Editing a minibinder against an Hsp20/alpha crystallin family protein

This site posed the problem of covering a broad, chemically mixed surface with a small helical protein. The target, an Hsp20/alpha crystallin family protein from Thermoproteota, presented aromatic and aliphatic side chains across helices, strands and loops, with charged groups among them. The 73-residue, three-helix binder had to bury the oily patches without leaving polar groups unpaired.

Target sequence: MGYDEISEMLRRFRREFKELEDYIMKTLRDEVYRLYEDLASIERMFRPMWHHEGYLEPLYSVKDLGDRIVVYIDLPYAEEGSIDVKFVDNKMIIKARLKDQLSYSGWGTRFERMTFNEYRTVIDLPIVVDPNKIRIRSRKGLVEITIFK

Starting binder sequence: SKEKFIDLFAYKFAYYYIRKQEMKEKGEDVEDIFQYGFRLYQILNFVEENPNEEDKKLFKELLKKHIEEMENE

The two are predicted to dock like this:
Amino acid sequence: MGYDEISEMLRRFRREFKELEDYIMKTLRDEVYRLYEDLASIERMFRPMWHHEGYLEPLYSVKDLGDRIVVYIDLPYAEEGSIDVKFVDNKMIIKARLKDQLSYSGWGTRFERMTFNEYRTVIDLPIVVDPNKIRIRSRKGLVEITIFK
Amino acid sequence: SKEKFIDLFAYKFAYYYIRKQEMKEKGEDVEDIFQYGFRLYQILNFVEENPNEEDKKLFKELLKKHIEEMENE
């Protein structure tokens, strides 16, 4: 009965997500007049899945732990050996090739050809990175990068 | 192909779903949990835009397969 179980799971997800969305939007609304920079936080929360230029946006988070910065980057479906991490000043540049190059058109109401061959993003960091103070760990599409201050 | 295109999104959904459940169990940051949830929502809406019921059925079948594989790893 896997199909019915998945359908029930998806319905439960939609309900739970709606509840979480309402909580988040209420929190942002309550703070909007106090913090102009909340707009940047809102934009980050709603980043698109892909760009019209043909690359996917990975989900990531940046955690400041005081003595170090930890960046988590999700790269599911990426080819393991293709993950490329570069640092320029206070920016982290991530690229990774997908296991397959995919091209398809005519999905739902979309007429343009959609082609995906890689993940790509640029992550702004709160510090300029010293390349000698970096630790990178990777497992099953999750990349963890620690930057010591 | 269309089938590989569907597989991409089924795999991503399974990955983010399992990661989100793990984060909830550990009591991790609400913002991070929301970002994962929003990505899941985006994928589900994208798939549901397709009126072809066979494509949507294939998505669910592949999603089940990927979740089972990831849980058994």
């Amino acid at each position: 009965m896997g199909y019915d179980e998945i359908s029930e799971m998806l319905r439960r997800f939609r309900r739970e997500f709606k509840e979480l969305e309402d909580y988040i939007m209420k929190t942002l609304r309550d703070e909007v007049y106090r913090l102009y920079e909340d707009l940047a936080s809102i934009e980050r929360m709603f980043r698109p899945m892909w760009h019209h230029e043909g690359y996917l946006e990975p989900l990531y988070s940046v955690k400041d732990l005081g003595d170090r910065i930890v960046v988590y980057i999700d790269l599911p479906y990426a080819e393991e050996g293709s993950i490329d991490v570069k640092f320029v000043d206070n920016k982290m540049i991530i690229k990774a090739r997908l296991k397959d190059q995919l091209s398809y058109s005519g999905w739902g109401t979309r007429f343009e050809r959609m082609t995906f061959n890689e993940y790509r993003t640029v992550i702004d960091l709160p510090i300029v990175v010293d390349p000698n103070k970096i630790r990178i760990r990777s497992r099953k599409g999750l990349v963890e990068i620690t930057i010591f201050k | 192909s269309k089938e590989k295109f569907i597989d991409l999104f089924a795999y991503k959904f399974a990955y983010y779903y399992i990661r989100k459940q793990e984060m909830k169990e550990k009591g991790e940051d609400v913002e991070d949990i929301f970002q994962y949830g929003f990505r899941l929502y985006q994928i589900l809406n994208f798939v549901e835009e397709n009126p072809n019921e066979e494509d949507k059925k294939l998505f669910k079948e592949l999603l089940k397969k990927h979740i089972e594989e990831m849980e058994n790893e």

All structures and outcomes were computed rather than measured, with each edit's effect inferred from how a structure prediction model rated the interface. Each mutant was made from the best design so far, called the reference, and compared with it. All edits were in the binder.

Mutant 1. Y11F, Q35K and L40A together gave a poorer predicted binder than the starting design. In helix 1, F11 still lay against target P76 but lost the tyrosine's contact with target Y77. In helix 2, K35 only grazed the target, as the glutamine had, and A40 still met target F13. The lost aromatic contact may have mattered, but the edits were not separated. The start remained the reference.

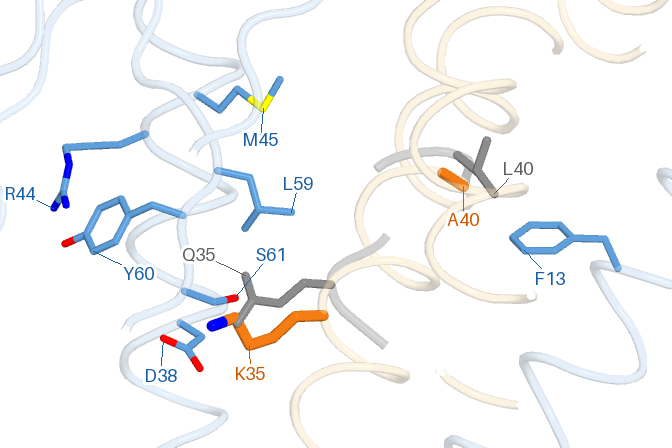
Q35K and L40A near target F13, L59, Y60 and S61, with old side chains gray, new ones orange and target residues blue. Dashes in these pictures mark polar contacts in a single prediction; the text follows the consensus of the predictions, so the two can differ.

Mutant 2. With F38A, Y41K and I67L, the design was a better predicted binder and became the reference. In helix 2, A38 gave up packing against target F17 and F46. K41 lost the tyrosine's contact with target F13, kept target F17 and formed a salt bridge with target E21. In helix 3, L67 met target M9 as before. Lysine plausibly suited a spot where a ring adjoined an acid, although no edit could be credited alone.

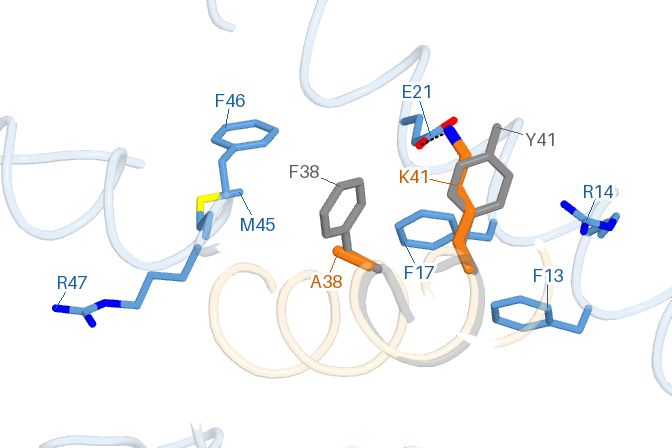
Y41K and F38A beside target F13, F17, E21 and F46.

Mutant 3. N50L made a much poorer predicted binder and was dropped. The asparagine, in the loop after helix 2, had rested on target W107, whereas leucine met target Y104. Binder F46 also lost its backbone hydrogen bond to that tryptophan, suggesting that the small polar residue had helped seat the target loop.

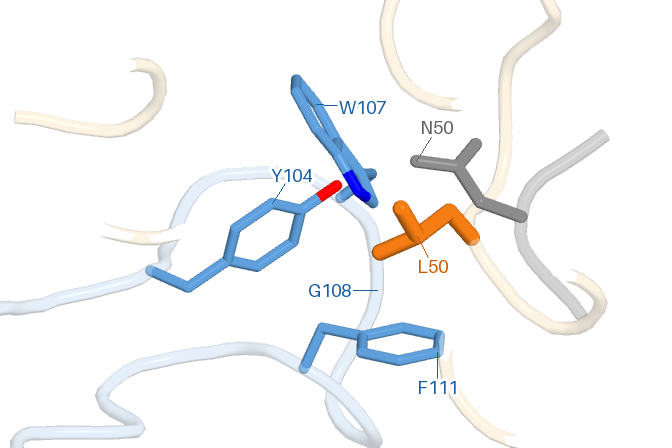
N50L with target Y104, W107, G108 and F111.

Mutant 4. The F9L mutant was a poorer predicted binder, so the reference stood. The helix 1 phenylalanine had touched target M49, W50 and F116; leucine kept W50 and picked up target W107. Binder F5 and F46 both lost target M114. A smaller, branched side chain probably filled this hydrophobic cluster less well than a flat ring.

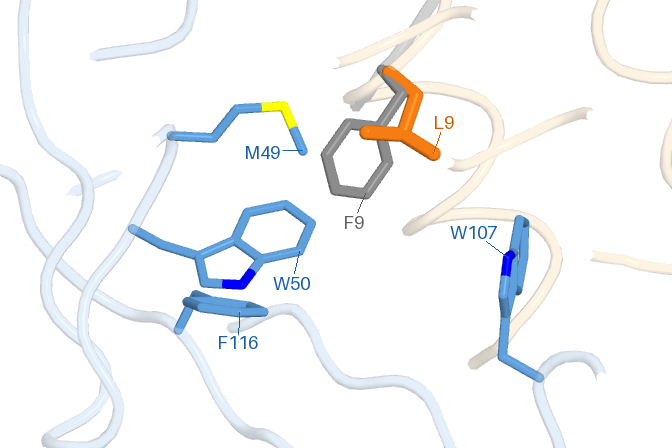
F9L among target M49, W50, W107 and F116.

Mutant 5. Combining K2L, Y17H and N50K produced a far poorer predicted binder, which was discarded. The original residues had contacted target Y104, M9 and W107, respectively. The mutant could not be placed reliably on the target, so there were no new contacts from which to explain the loss.

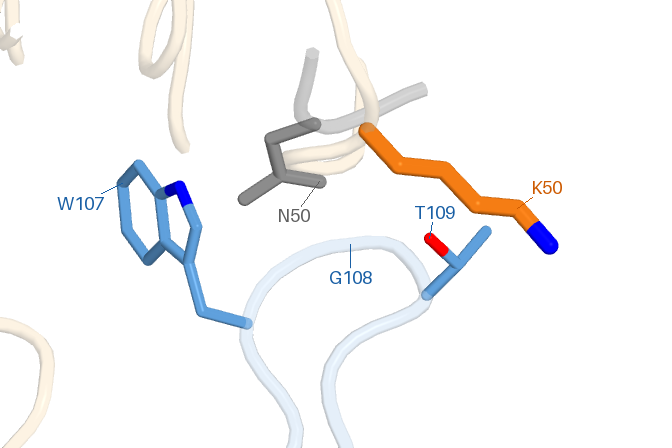
N50K, laid onto the reference's pose, near target W107, G108 and T109.

Mutant 6. F34L left the design a much poorer predicted binder and was not kept. From helix 2, the ring had reached target F17, L20, E21, I24, M45 and F46. Of these, leucine retained only L20, I24 and M45. Hydrophobicity alone was apparently insufficient where the side chain had to span a wide pocket between target helices.

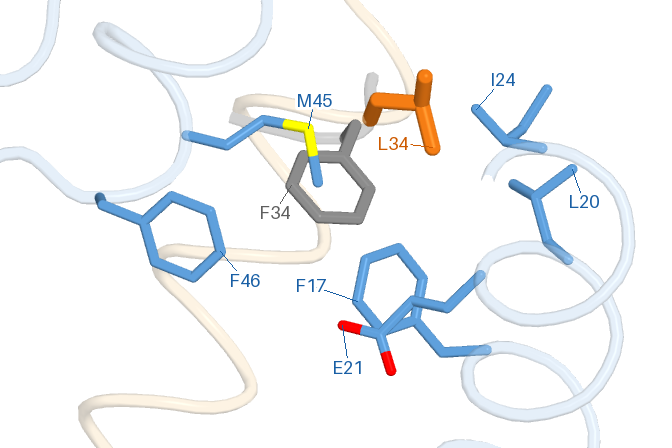
F34L amid target F17, L20, I24, M45 and F46.

Mutant 7. L8F yielded a better predicted binder and was carried forward with F38A, Y41K and I67L. The helix 1 leucine had contacted target Y77, L102 and F116. Phenylalanine left F116 but kept the others and extended to target L56 and L98, probably filling nonpolar space that leucine had left open.

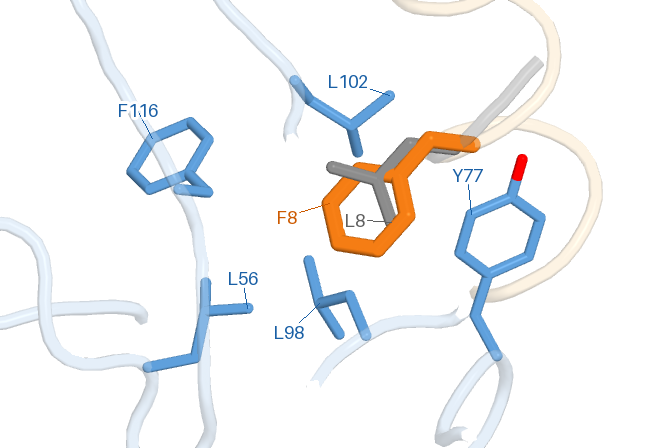
L8F with target L56, Y77, L98, L102 and F116.

Mutant 8. Q35K, Y36H and P51M made a far poorer predicted binder than the new reference and were set aside. K35 kept the glutamine's hydrogen bond to the target Y60 backbone but brought a positive charge near target R44. H36 stayed on target L59 while losing the tyrosine's packing and hydrogen bond with target D74. Loop residue 51 went from brushing target G108 to resting on target Y104. Charge repulsion or the missing bond could have contributed.

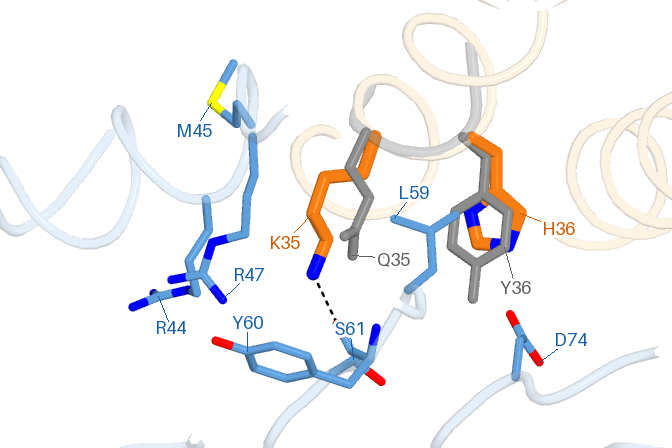
Q35K and Y36H near target R44, L59, Y60 and D74.

Mutant 9. After I6T, the design was a poorer predicted binder, and isoleucine was retained. It had packed from helix 1 against target W107, which threonine scarcely reached. The shorter, more polar side chain likely covered less of the indole ring.

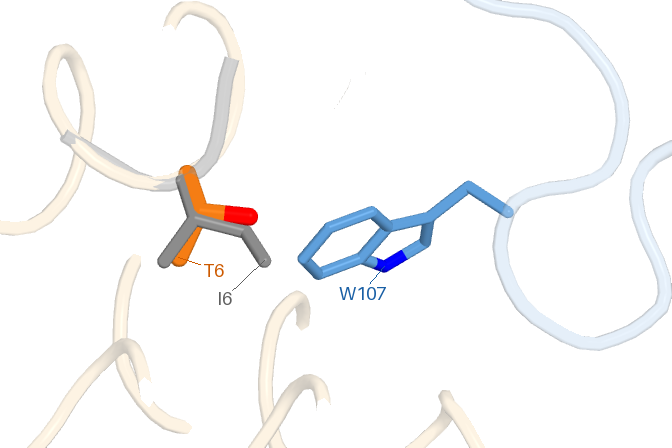
I6T beside target W107.

Mutant 10. D32E resulted in a poorer predicted binder and was dropped. Early in helix 2, aspartate had formed salt bridges with target R44 and K63. Glutamate kept only K63, and binder D29 lost its own bridge to that lysine. Since the charge was unchanged, the extra length seemed to have disturbed the network.

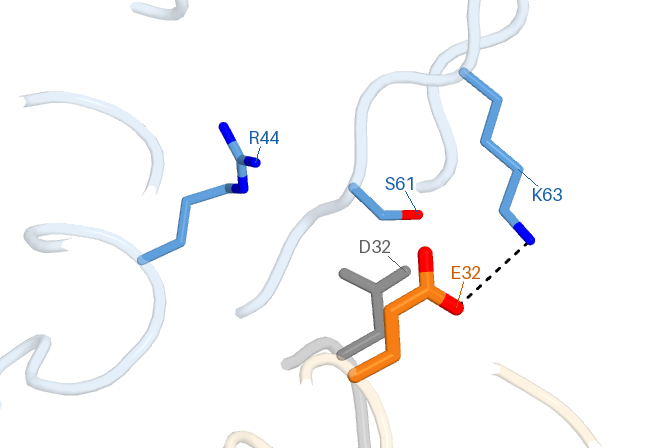
D32E with target R44, S61 and K63.

Mutant 11. The mutant carrying F9L, Y11H and E73Q was a much poorer predicted binder and went no further. L9 exchanged target M49, W50 and F116 for W107, while H11 kept the tyrosine's contacts with target P76 and Y77. At the binder's end, Q73 lost the salt bridge to target K140. F9L had been unfavorable alone, but its share here was unknown.

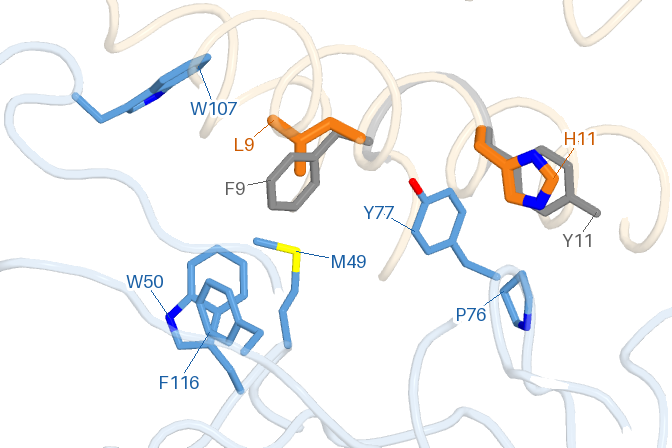
F9L and Y11H near target M49, W50, P76, Y77 and W107.

Mutant 12. Y11H alone gave a much poorer predicted binder, leaving the reference unchanged. Histidine only skimmed target P76 and Y77, where tyrosine had packed. Its smaller, more polar ring probably suited that loop less well. These contacts had survived in mutant 11, however, so the structural explanation remained tentative.

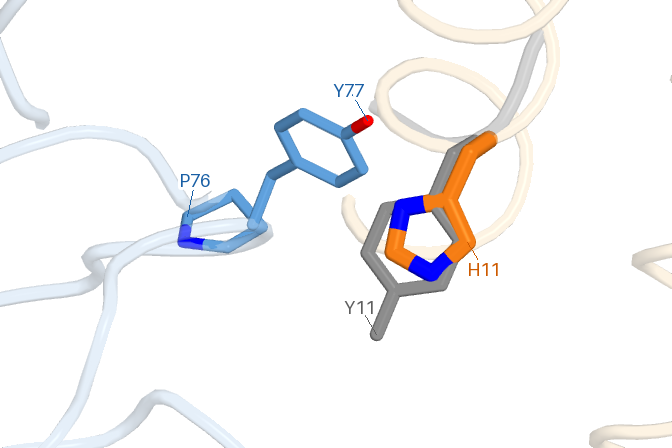
Y11H beside target P76 and Y77.

Mutant 13. F5Q turned the design into a far poorer predicted binder and was rejected. The helix 1 ring had sat among target Y104, W107, M114 and F116. Glutamine kept only Y104 and added a hydrogen bond to the target S103 backbone, which apparently could not repay the lost hydrophobic burial.

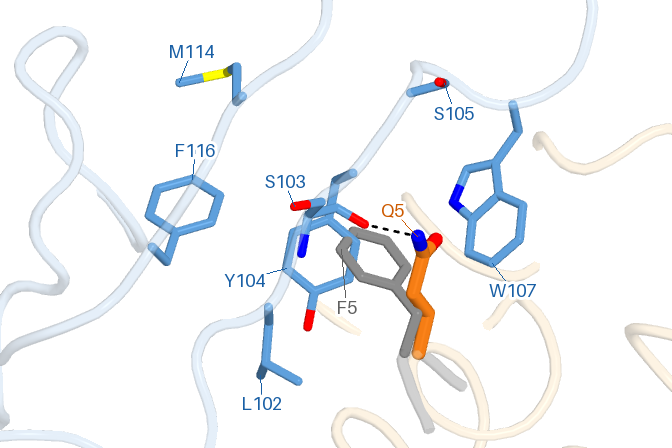
F5Q among target S103, Y104, W107, M114 and F116.

Mutant 14. Together, K20R, Q42E and E73Q produced a much poorer predicted binder, and none was kept. Position 20 in helix 1, previously without a steady partner, gained a salt bridge to target E16. In helix 2, residue 42 shifted its hydrogen bond from the backbone of target R47 to that of M49. Q73 again lost the bridge to target K140. That loss, or a charge placed against the methionine, may have outweighed the new pairing.

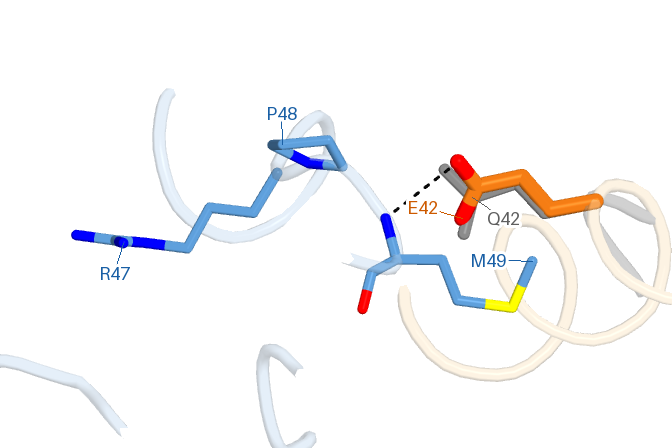
Q42E alongside target R47, P48 and M49.

Mutant 15. K64E gave a predicted binder about as good as the reference, which stayed in place. Both side chains lay against target M1, G2 and I6 from helix 3, and a hydrogen bond moved from the backbone of M1 to that of G2. The sign of the charge seemed to matter little here.

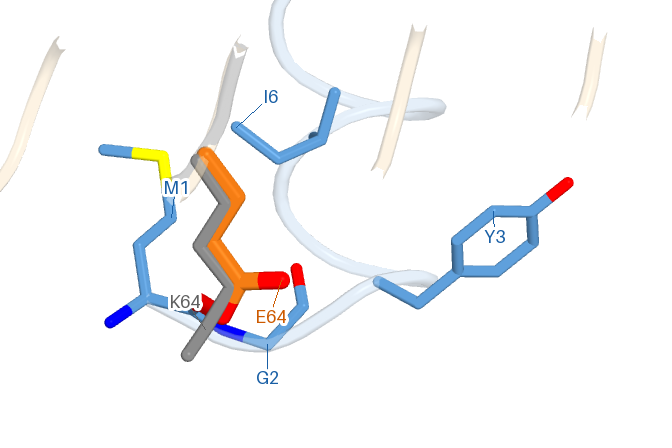
K64E near target M1, G2, Y3 and I6.

Mutant 16. With N50M, the design was a far poorer predicted binder, so asparagine stayed. Methionine kept target W107 and added target Y104, but binder F5 and I6 lost their hold on the tryptophan. As with leucine, a hydrophobic replacement appeared to rearrange the target loop at the expense of neighboring contacts.

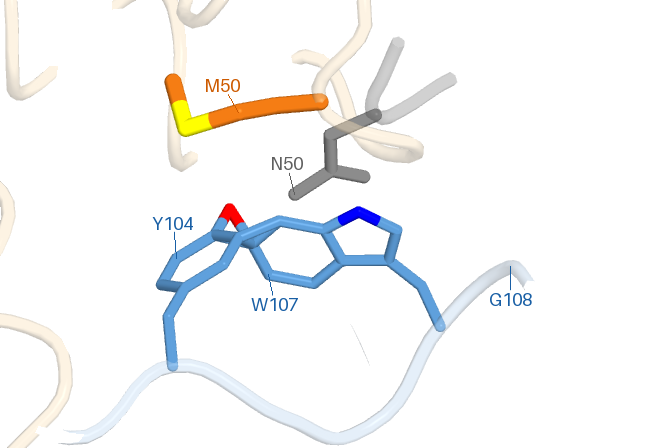
N50M with target Y104, W107 and G108.

Mutant 17. Q35Y made a much poorer predicted binder and was discarded. Tyrosine kept target L59 and added target R44 and M45, but gave up the hydrogen bond to the target Y60 backbone. Binder R39 also lost its bond to the target E57 backbone. The bulky ring may have crowded these polar contacts.

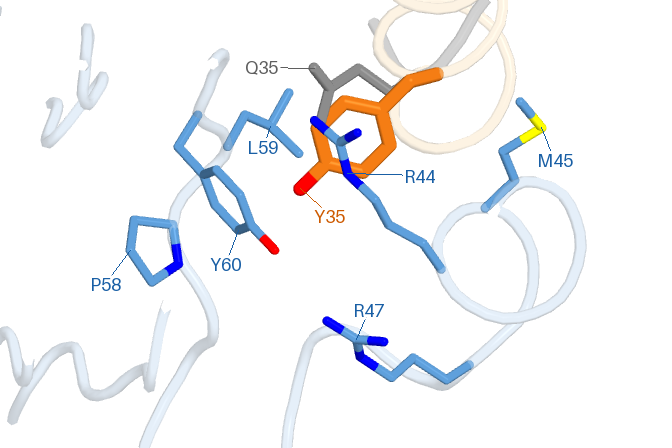
Q35Y near target R44, M45, L59 and Y60.

Mutant 18. F34I, Q35G and L44A gave a far poorer predicted binder and were not adopted. Like leucine before it, I34 reached only target L20, I24 and M45. G35 lost the bond to target Y60, and A44 no longer engaged target L10, F13 or R14. Thinner packing along helix 2 was a likely cause, though the individual costs were unresolved.

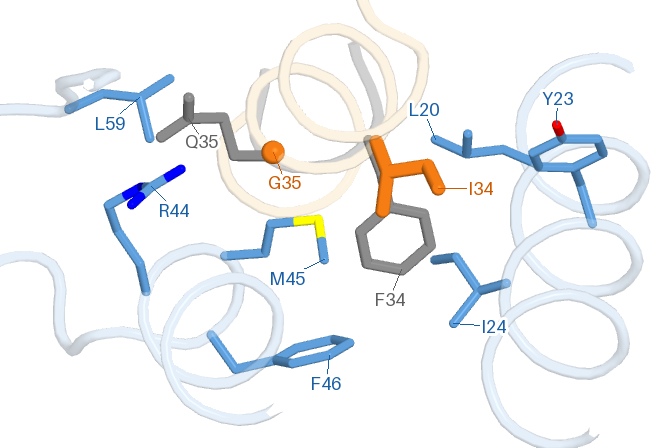
F34I and Q35G among target L20, I24, M45, F46 and L59.

The best design overall was mutant 7, which carried L8F, F38A, Y41K and I67L. It was a far better predicted binder than the start, and its interface was modelled with confidence.

Final binder sequence: SKEKFIDFFAYKFAYYYIRKQEMKEKGEDVEDIFQYGARLKQILNFVEENPNEEDKKLFKELLKKHLEEMENE

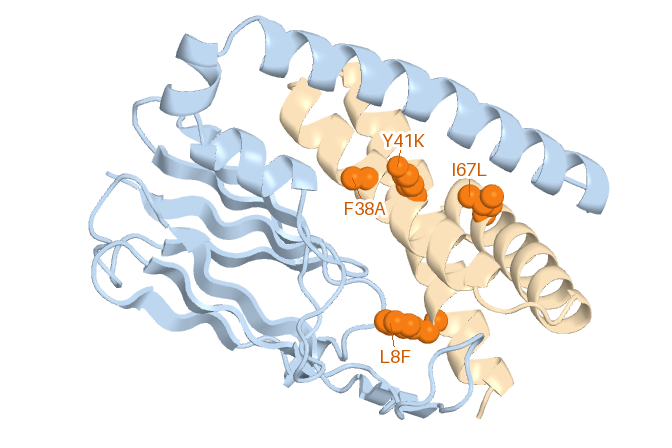
The whole final complex, with the target pale blue, the binder pale orange and the side chains changed by L8F, F38A, Y41K and I67L as orange spheres.

The predictions favored large nonpolar side chains on binder helix 1: F5 and F9 in the cluster around target W50, W107 and F116, I6 on target W107, F8 reaching target L56 and L98, and Y11 against target P76 and Y77. On helix 2, they favored the full ring of F34 between the target helices. Rings were not needed everywhere, since binder A38 and K41, the latter paired with target E21, were preferred in combination with L67.

At polar positions, the predictions favored a close fit of length and chemistry: binder D32 between target R44 and K63, Q35 at the target Y60 backbone, and N50 beside target W107. Binder position 64 tolerated either charge. The changes to avoid for predicted binding were smaller or more polar side chains at binder positions 5, 6, 9, 11 and 34, a longer acid at 32, a bulky ring at 35, and a hydrophobic residue at 50.